Editing a nanobody against a Methanobrevibacter PsbP domain protein

The target was a PsbP C-terminal domain-containing protein from Methanobrevibacter. Its site spanned a face of strands with neighbouring helix and loops, mixing hydrophobic and charged side chains. All structures and binding effects here were computed, not measured.

Target sequence: MKTFNTGKITFEYPIEWDVEKADILSNPDCIATLSKGQDNLINAVMFPTATNLDDYKIFMEDAITDDGGVIIASDFIQIAGKDAIKLHANMDTPEINFDIHTYVFIEKGDIYIFELRTLDISGESEREFKNIVSTFEILK

Starting nanobody, numbered sequentially rather than by an antibody scheme: EVQLVESGGGLVQPGRSLTLSCAASGFILSTDPMGWYRQAPGKQRELVAAIFYYRTYYADSVKGRFTISRDNAKNSIYLQMNSLRPEDTALYYCAAVDLLLNEEYWGQGTQVTVSS

The predicted pose of the binder on its target:
Amino acid sequence: MKTFNTGKITFEYPIEWDVEKADILSNPDCIATLSKGQDNLINAVMFPTATNLDDYKIFMEDAITDDGGVIIASDFIQIAGKDAIKLHANMDTPEINFDIHTYVFIEKGDIYIFELRTLDISGESEREFKNIVSTFEILK
Amino acid sequence: EVQLVESGGGLVQPGRSLTLSCAASGFILSTDPMGWYRQAPGKQRELVAAIFYYRTYYADSVKGRFTISRDNAKNSIYLQMNSLRPEDTALYYCAAVDLLLNEEYWGQGTQVTVSS
């Protein structure tokens, strides 16, 4: 197990996941990109917001369906000791079919988004992702 | 495979406005990065503006003058350039990233020239 720490947030992840900073568009809000093989990508993003979880859930659902995705589940949950949105969607594009699993937190005017994109249909990558997100802590 | 085609470049006088367009052929998630870079002769390519996860980002040199927008229905982004200056003269490139496939896409560029 490895610890990711920015001084603002921490989470733990298995050694099989590689941390990657391949965003070429100079995005200061991207905290981390993690990959396991070619089939799994996690994006962690954080930025200030005036929205709340109720409004963001609707926004996120609309964004998925506008991209042609199908929402499989969208719920309010508790994870990592915090209120969160959990969304599961499928994207079927001409090039690739994949699942999206997203956890969203809003704490003290900041939004934190963890998104897994995966080709793994066995459920293993989703379980690992849930375990990673369950270790999420906001410092200070 | 995604291809990006820029349009809207041209010759304009200082202080005038111009809108650049970039159309993508192929699918790009609305949350994946798209943006504009520019390169003046003899200079390194620099980021001008980008959209990632519905957030907009601007180089300091263009803040308040340029506005990026994204129209997902048209699979396109735009750059509204107001109060143009001679130092904005450059070849402007559209770029996109498919984060899942780890692929970068670049257009061929459109020339913007700001001169009297």
């Amino acid at each position: 197990m490895k610890t990711f720490n920015t001084g603002k947030i921490t989470f733990e992840y298995p050694i099989e996941w590689d941390v990657e900073k391949a965003d070429i568009l100079s995005n200061p809000d991207c905290i981390a990109t993690l990959s396991k093989g070619q089939d799994n990508l996690i994006n962690a993003v954080m930025f200030p917001t005036a929205t709340n979880l109720d409004d963001y859930k609707i926004f996120m659902e609309d964004a998925i369906t506008d991209d042609g995705g199908v929402i499989i589940a969208s719920d309010f949950i508790q994870i990592a000791g915090k209120d969160a949105i959990k969304l599961h969607a499928n994207m079927d594009t001409p090039e690739i079919n994949f699942d999206i699993h997203t956890y969203v937190f809003i704490e003290k005017g900041d939004i934190y988004i963890f998104e897994l994109r995966t080709l793994d249909i066995s459920g293993e990558s989703e379980r690992e992702f849930k375990n990673i997100v369950s270790t999420f802590e906001i410092l200070k | 495979e995604v291809q990006l085609v820029e349009s809207g470049g041209g010759l304009v006088q200082p202080g005038r406005s111009l809108t650049l367009s970039c159309a993508a052929s192929g699918f790009i998630l609305s949350t994946d990065p798209m943006g504009w870079y520019r390169q003046a002769p003899g200079k390194q390519r620099e980021l001008v503006a980008a959209i990632f996860y519905y957030r907009t980002y601007y180089a300091d040199s263009v803040k308040g003058r340029f506005t990026i927008s994204r129209d997902n229905a048209k699979n396109s982004i735009y750059l509204q350039m107001n109060s143009l200056r001679p130092e904005d003269t450059a070849l402007y490139y559209c770029a996109a990233v498919d984060l899942l496939l780890n692929e970068e896409y670049w257009g061929q560029g459109t020339q913007v020239t700001v001169s009297s």

Each variant was made from the best design so far, called the parent sequence.

With glutamate in place of Leu29, isoleucine in place of Ala95 and tryptophan in place of Leu99, the binder showed a large loss in predicted affinity. In CDR1, Leu29 had packed against target Asp67, Met91, Phe98 and Arg117, while the two CDR3 residues only grazed the target. No reliable pose emerged, though a carboxylate beside target Asp67 was a plausible liability.

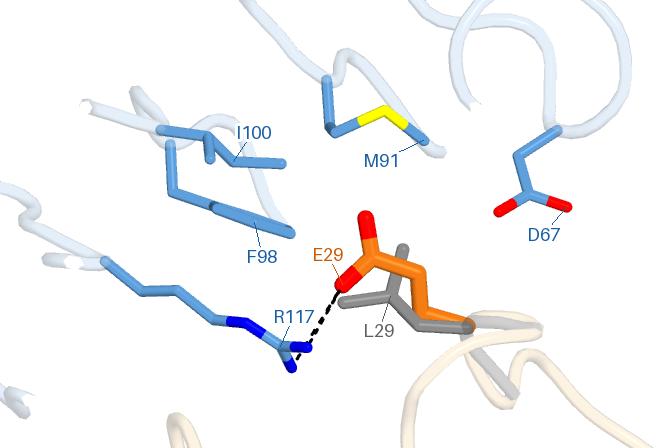
Glutamate in place of Leu29 near target Asp67, Met91 and Phe98, with the old side chain gray, the new one orange and target residues blue. Only one of the repeated predictions is pictured each time, with dashes for its possible hydrogen bonds; the discussion ignores those that don't recur across predictions.

When the binder carried glycine in place of Phe52, valine in place of Leu100 and proline in place of Leu101, its predicted affinity fell sharply. Phe52 in CDR2 had covered target Asn27, Cys30 and Val45, and Leu100 in CDR3 had met target Phe98 and Arg117. The complex could not be modelled confidently; lost packing and a proline-constrained loop were both possible causes.

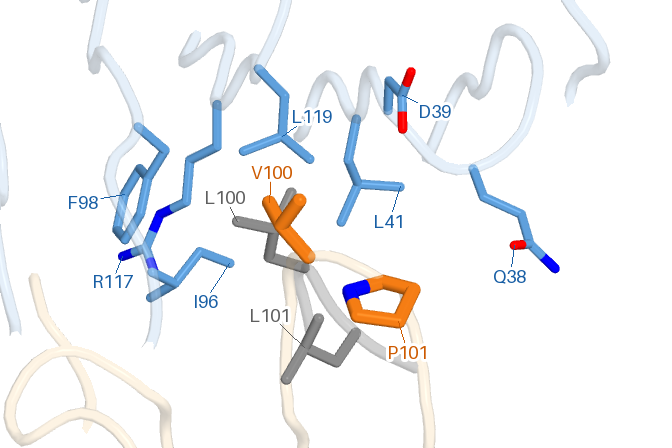
Valine in place of Leu100 and proline in place of Leu101, near target Ile96, Phe98 and Arg117.

The variant with tyrosine in place of Asp32 and histidine in place of Tyr53 was a far weaker predicted hit than the parent sequence. Asp32 had formed a salt bridge with target Arg117, and Tyr53 had packed on target Ile113 while hydrogen-bonding to Glu115. Disturbing both polar links to the strands probably hurt, but there was no dependable pose to inspect.

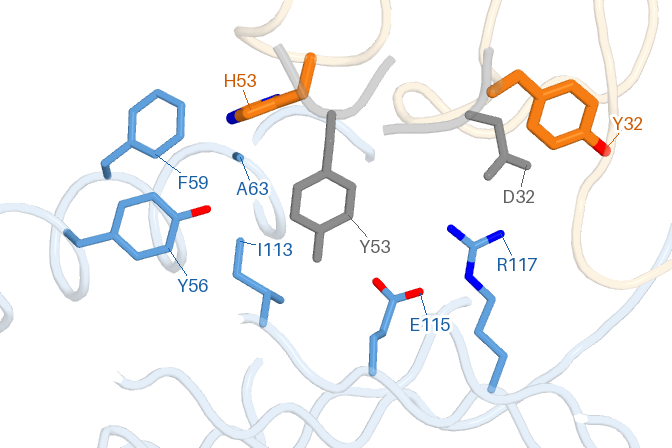
Tyrosine in place of Asp32 and histidine in place of Tyr53, laid onto the parent pose near target Ile113, Glu115 and Arg117.

Histidine in place of Tyr53, paired with proline in place of Arg55, made the modelled binder stick less tightly. His53 traded target Ile113 and Glu115 for the helix, hydrogen-bonding to Tyr56 and touching Phe59. Pro55 offered nothing to replace the arginine's salt bridge to target Asp29 or its packing on Phe47.

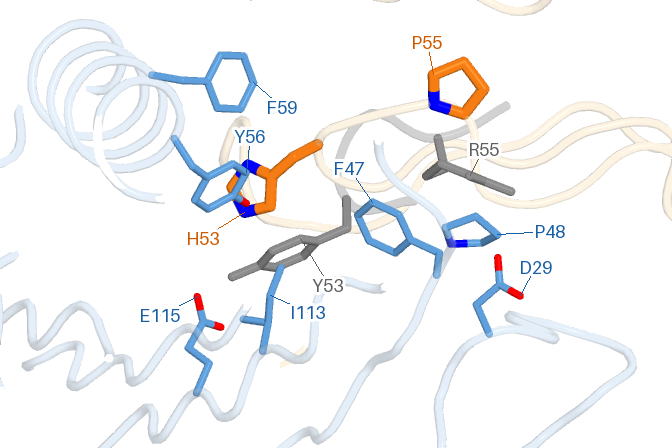
Histidine in place of Tyr53 and proline in place of Arg55, near target Asp29, Phe47, Tyr56 and Glu115.

With alanine in place of Tyr54 and tyrosine in place of Val97, the binder lost predicted affinity. Ala54 still reached Phe59 on the target helix but not Ala63, and Tyr97 kept target Ile24 but not Leu25. Framework Tyr37 also lost its hydrogen bond to the target Ile24 backbone, perhaps because the bulkier Tyr97 disturbed the fit against that loop.

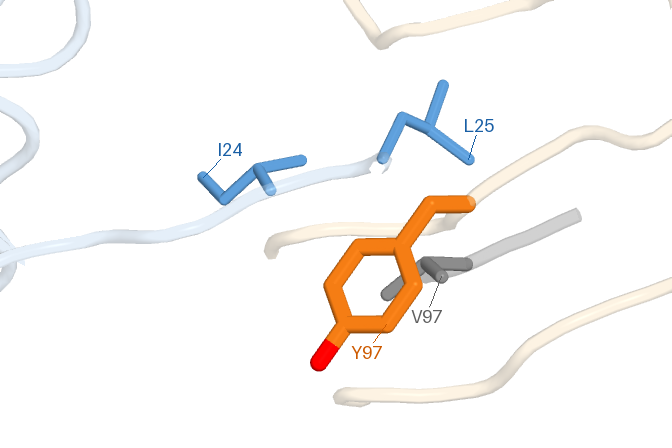
Tyrosine in place of Val97, beside target Ile24 and Leu25.

When the binder carried arginine in place of both Ser30 and Tyr54, its computed affinity dropped steeply. Ser30 had hydrogen-bonded to target Asp67 through backbone and side chain, and Tyr54 had lain against target Phe59 and Ala63. The pose was uncertain, but long, charged side chains may have fitted poorly along this helix.

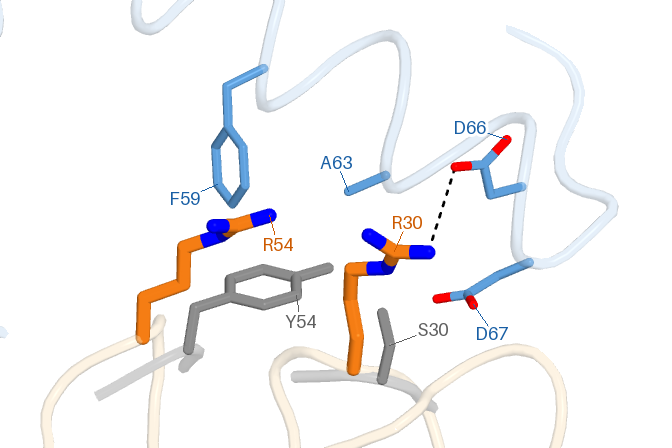
Arginine in place of Ser30 and Tyr54, near target Phe59, Ala63 and Asp67.

The variant with isoleucine in place of both Tyr53 and Arg55 was a weaker predicted hit. Ile53 retained target Ile113 and gained a backbone hydrogen bond to Tyr56, but had no hydroxyl for Glu115. Ile55 rested on target Phe47 and Ile111, without the salt bridge. The new contacts apparently did not repay those lost.

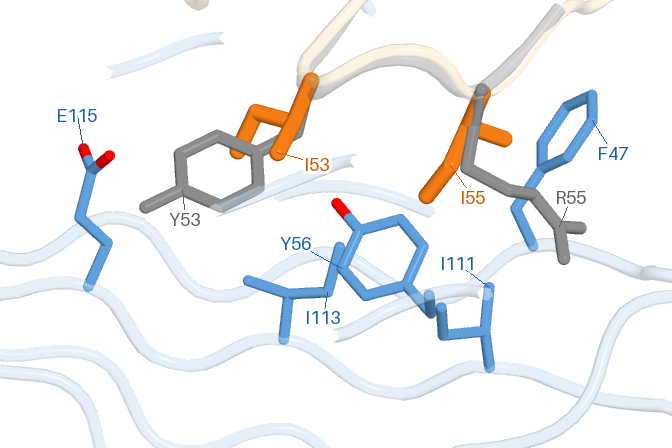
Isoleucine in place of Tyr53 and Arg55, with the old binder laid onto the new pose near target Phe47, Ile111, Ile113 and Glu115.

Asparagine in place of Phe52 and valine in place of Arg55 made the binder stick far less tightly in the prediction. No convincing pose was found. Both CDR2 side chains became smaller, which may have thinned the packing over target Cys30, Val45 and Phe47. The starting design remained the parent sequence.

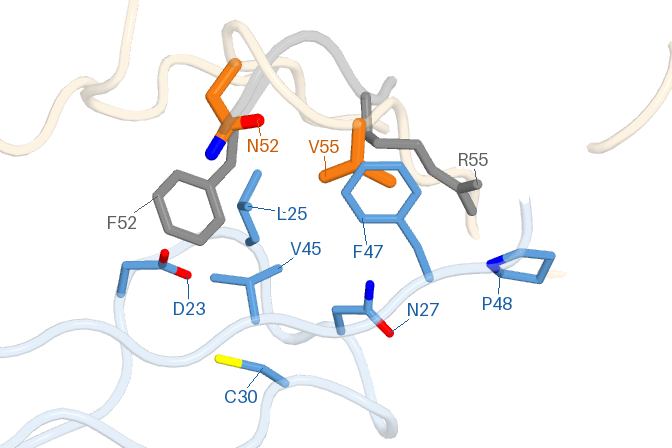
Asparagine in place of Phe52 and valine in place of Arg55, near target Asn27, Cys30, Val45 and Phe47.

With phenylalanine in place of Thr31 and tryptophan in place of Tyr54, the binder gained predicted affinity. Phe31 exchanged a hydrogen bond to target Arg117 for packing against Ile100, Glu115 and Arg117. Trp54 kept target Phe59 and Ala63 and added Tyr56. The larger aromatic surfaces probably filled the site better, although neither edit was tested alone. Both were carried forward.

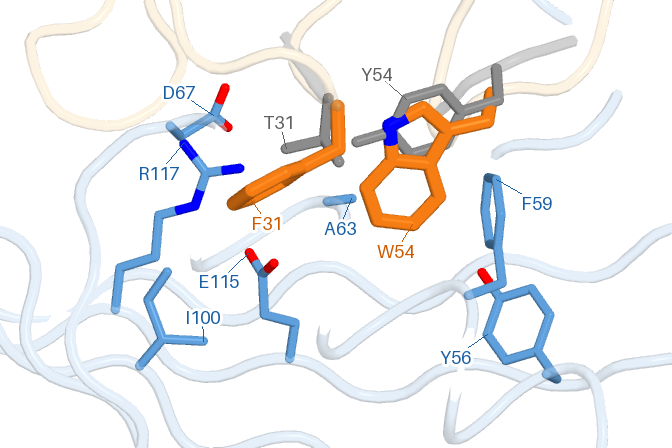
Phenylalanine in place of Thr31 and tryptophan in place of Tyr54, near target Tyr56, Phe59, Ile100 and Arg117.

When the binder carried lysine in place of Asn102, its predicted affinity rose. The CDR3 asparagine had made no lasting contact, whereas the longer, positive lysine formed a salt bridge with Glu20 in a target loop. Binder Val97 and Glu104 also picked up target Asp23 and Ile24, respectively. The charge pair was the likeliest explanation, and Lys102 joined the parent sequence.

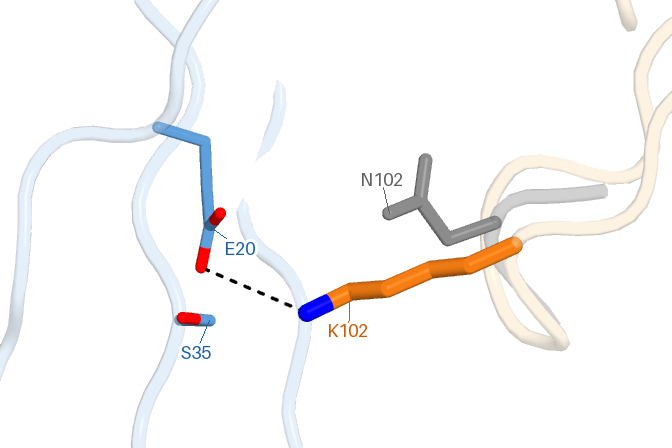
Lysine in place of Asn102, near target Glu20 and Ser35.

The variant with phenylalanine in place of Gly35 and alanine in place of Val97 was a weaker predicted hit than the parent sequence. Phe35 reached target Leu25, but Ala97 gave up the valine's hold on target Asp23, Ile24 and Leu25. Binder Tyr37 lost its hydrogen bond and packing there too, suggesting that this loop was sensitive to where the bulk sat.

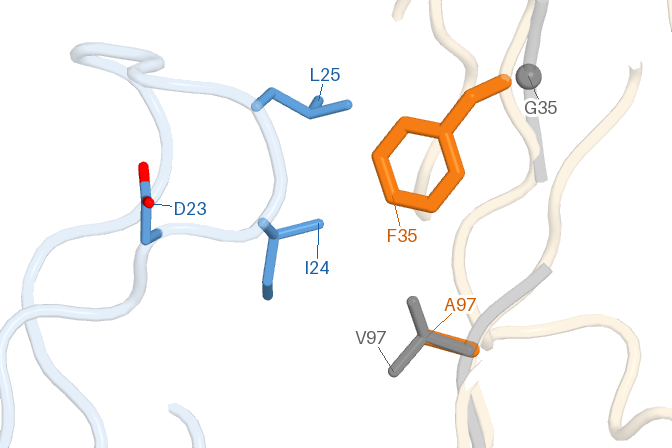
Phenylalanine in place of Gly35 and alanine in place of Val97, near target Asp23, Ile24 and Leu25.

Valine in place of Leu99 and arginine in place of Glu104 made the modelled binder stick less tightly. Position 99 moved from target Asp23 to Leu41 and Arg117, and Arg104 left target Ile24 and merely brushed Leu25. The Tyr37 hydrogen bond and Trp106 packing that tied the framework to target Ile24 also went, again pointing to a looser grip on that loop.

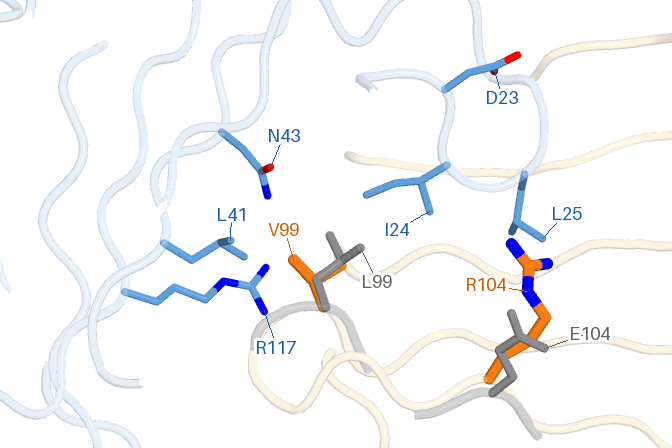
Valine in place of Leu99 and arginine in place of Glu104, near target Asp23, Ile24, Leu41 and Arg117.

With phenylalanine in place of Tyr53 and histidine in place of Leu101, the binder showed a large loss in computed affinity. Phe53 still lay against target Ile113 and Glu115, but lost Val45 and could not hydrogen-bond to the carboxylate. Position 101 only skimmed the target before and after. The missing hydroxyl was therefore the main suspect, though the histidine could not be cleared.

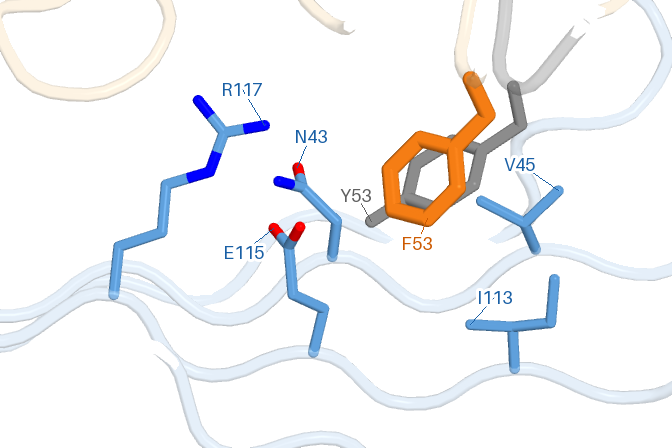
Phenylalanine in place of Tyr53, near target Asn43, Val45, Ile113 and Glu115.

When the binder carried methionine in place of Phe52, histidine in place of Arg55 and valine in place of Asp98, its predicted affinity rose. Met52 settled on target Ser26 and Phe47, leaving the phenylalanine's old partners. His55 packed against target Phe47, Tyr56 and Ile111, so the Asp29 salt bridge appeared dispensable. Val98 just grazed target Glu95, where removing a negative charge may have helped. Their contributions could not be separated, and all three were kept.

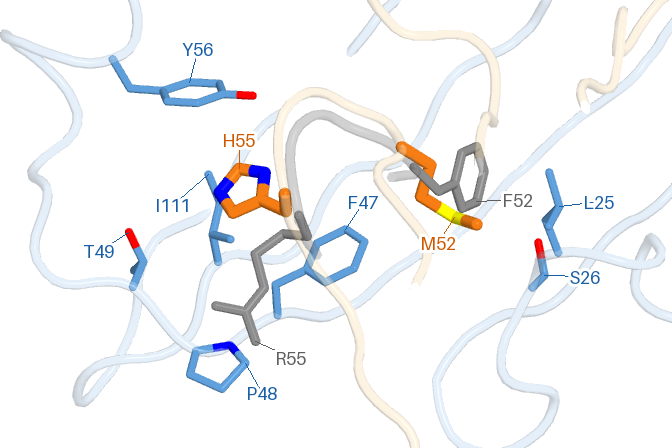
Methionine in place of Phe52 and histidine in place of Arg55, near target Ser26, Phe47, Tyr56 and Ile111.

The variant with lysine in place of Ser30, tryptophan in place of Ala50 and tyrosine in place of Glu104 was a far weaker predicted hit. Lys30 touched target Asp67 without the serine's hydrogen bonds, Trp50 left target Leu25 to hydrogen-bond with Asn27, and Tyr104 lost target Ile24. The pose shifted, possibly to accommodate the added bulk, and binder Phe27 and Leu29 came off target Asp67.

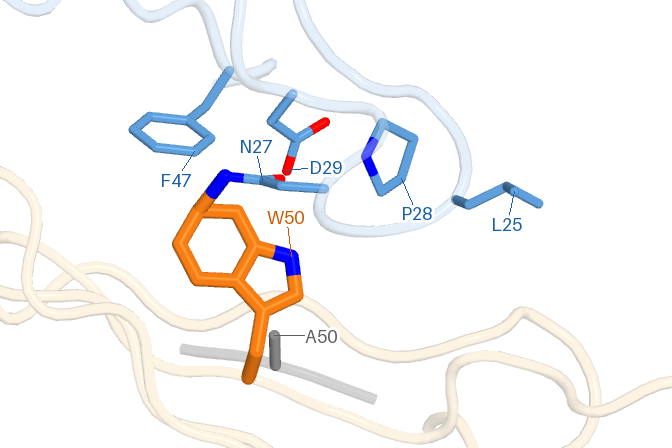
Tryptophan in place of Ala50, near target Leu25, Asn27 and Pro28.

The best design overall carried Phe31, Met52, Trp54, His55, Val98 and Lys102. It was predicted to bind far better than the start, with a confidently modelled interface.

Final sequence: EVQLVESGGGLVQPGRSLTLSCAASGFILSFDPMGWYRQAPGKQRELVAAIMYWHTYYADSVKGRFTISRDNAKNSIYLQMNSLRPEDTALYYCAAVVLLLKEEYWGQGTQVTVSS

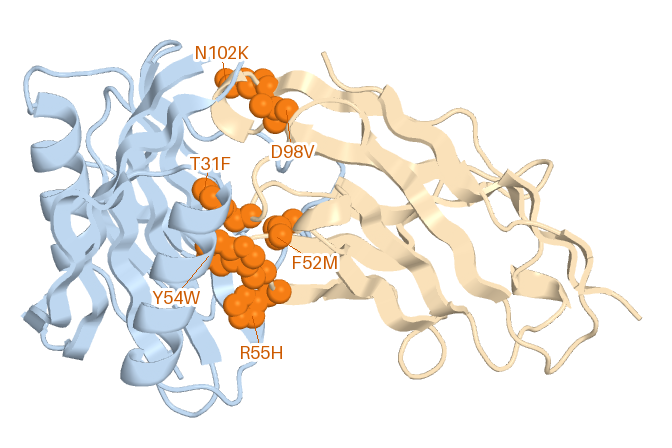
The final complex, with the target pale blue, the binder pale orange and side chains that differ from the start as orange spheres.

On the target's strands, the predictions favored binder Tyr53, hydrogen-bonded to target Asn43 and Glu115, and an acidic Asp32 facing target Arg117, with hydrophobic Phe31 and Leu100 packed alongside. Along the helix, they favored a small Ser30 bonded to target Asp67, hydrophobic Phe27 and Leu29 beside it, and a broad aromatic at binder position 54. Methionine at 52 and histidine at 55 suited the patch around target Phe47. The target's Ile24 and Leu25 were best held by binder Tyr37, Ala50, Val97, Glu104 and Trp106, while lysine at 102 supplied a positive partner for target Glu20.

The predictions disfavored variants that replaced binder Tyr53, put charge at 29, 30 or 54, made 52 small or polar, or resized the side chains around target Ile24 and Leu25. Only Lys102 was tested alone, so the other preferences remained inferences from combined edits and modelled contacts.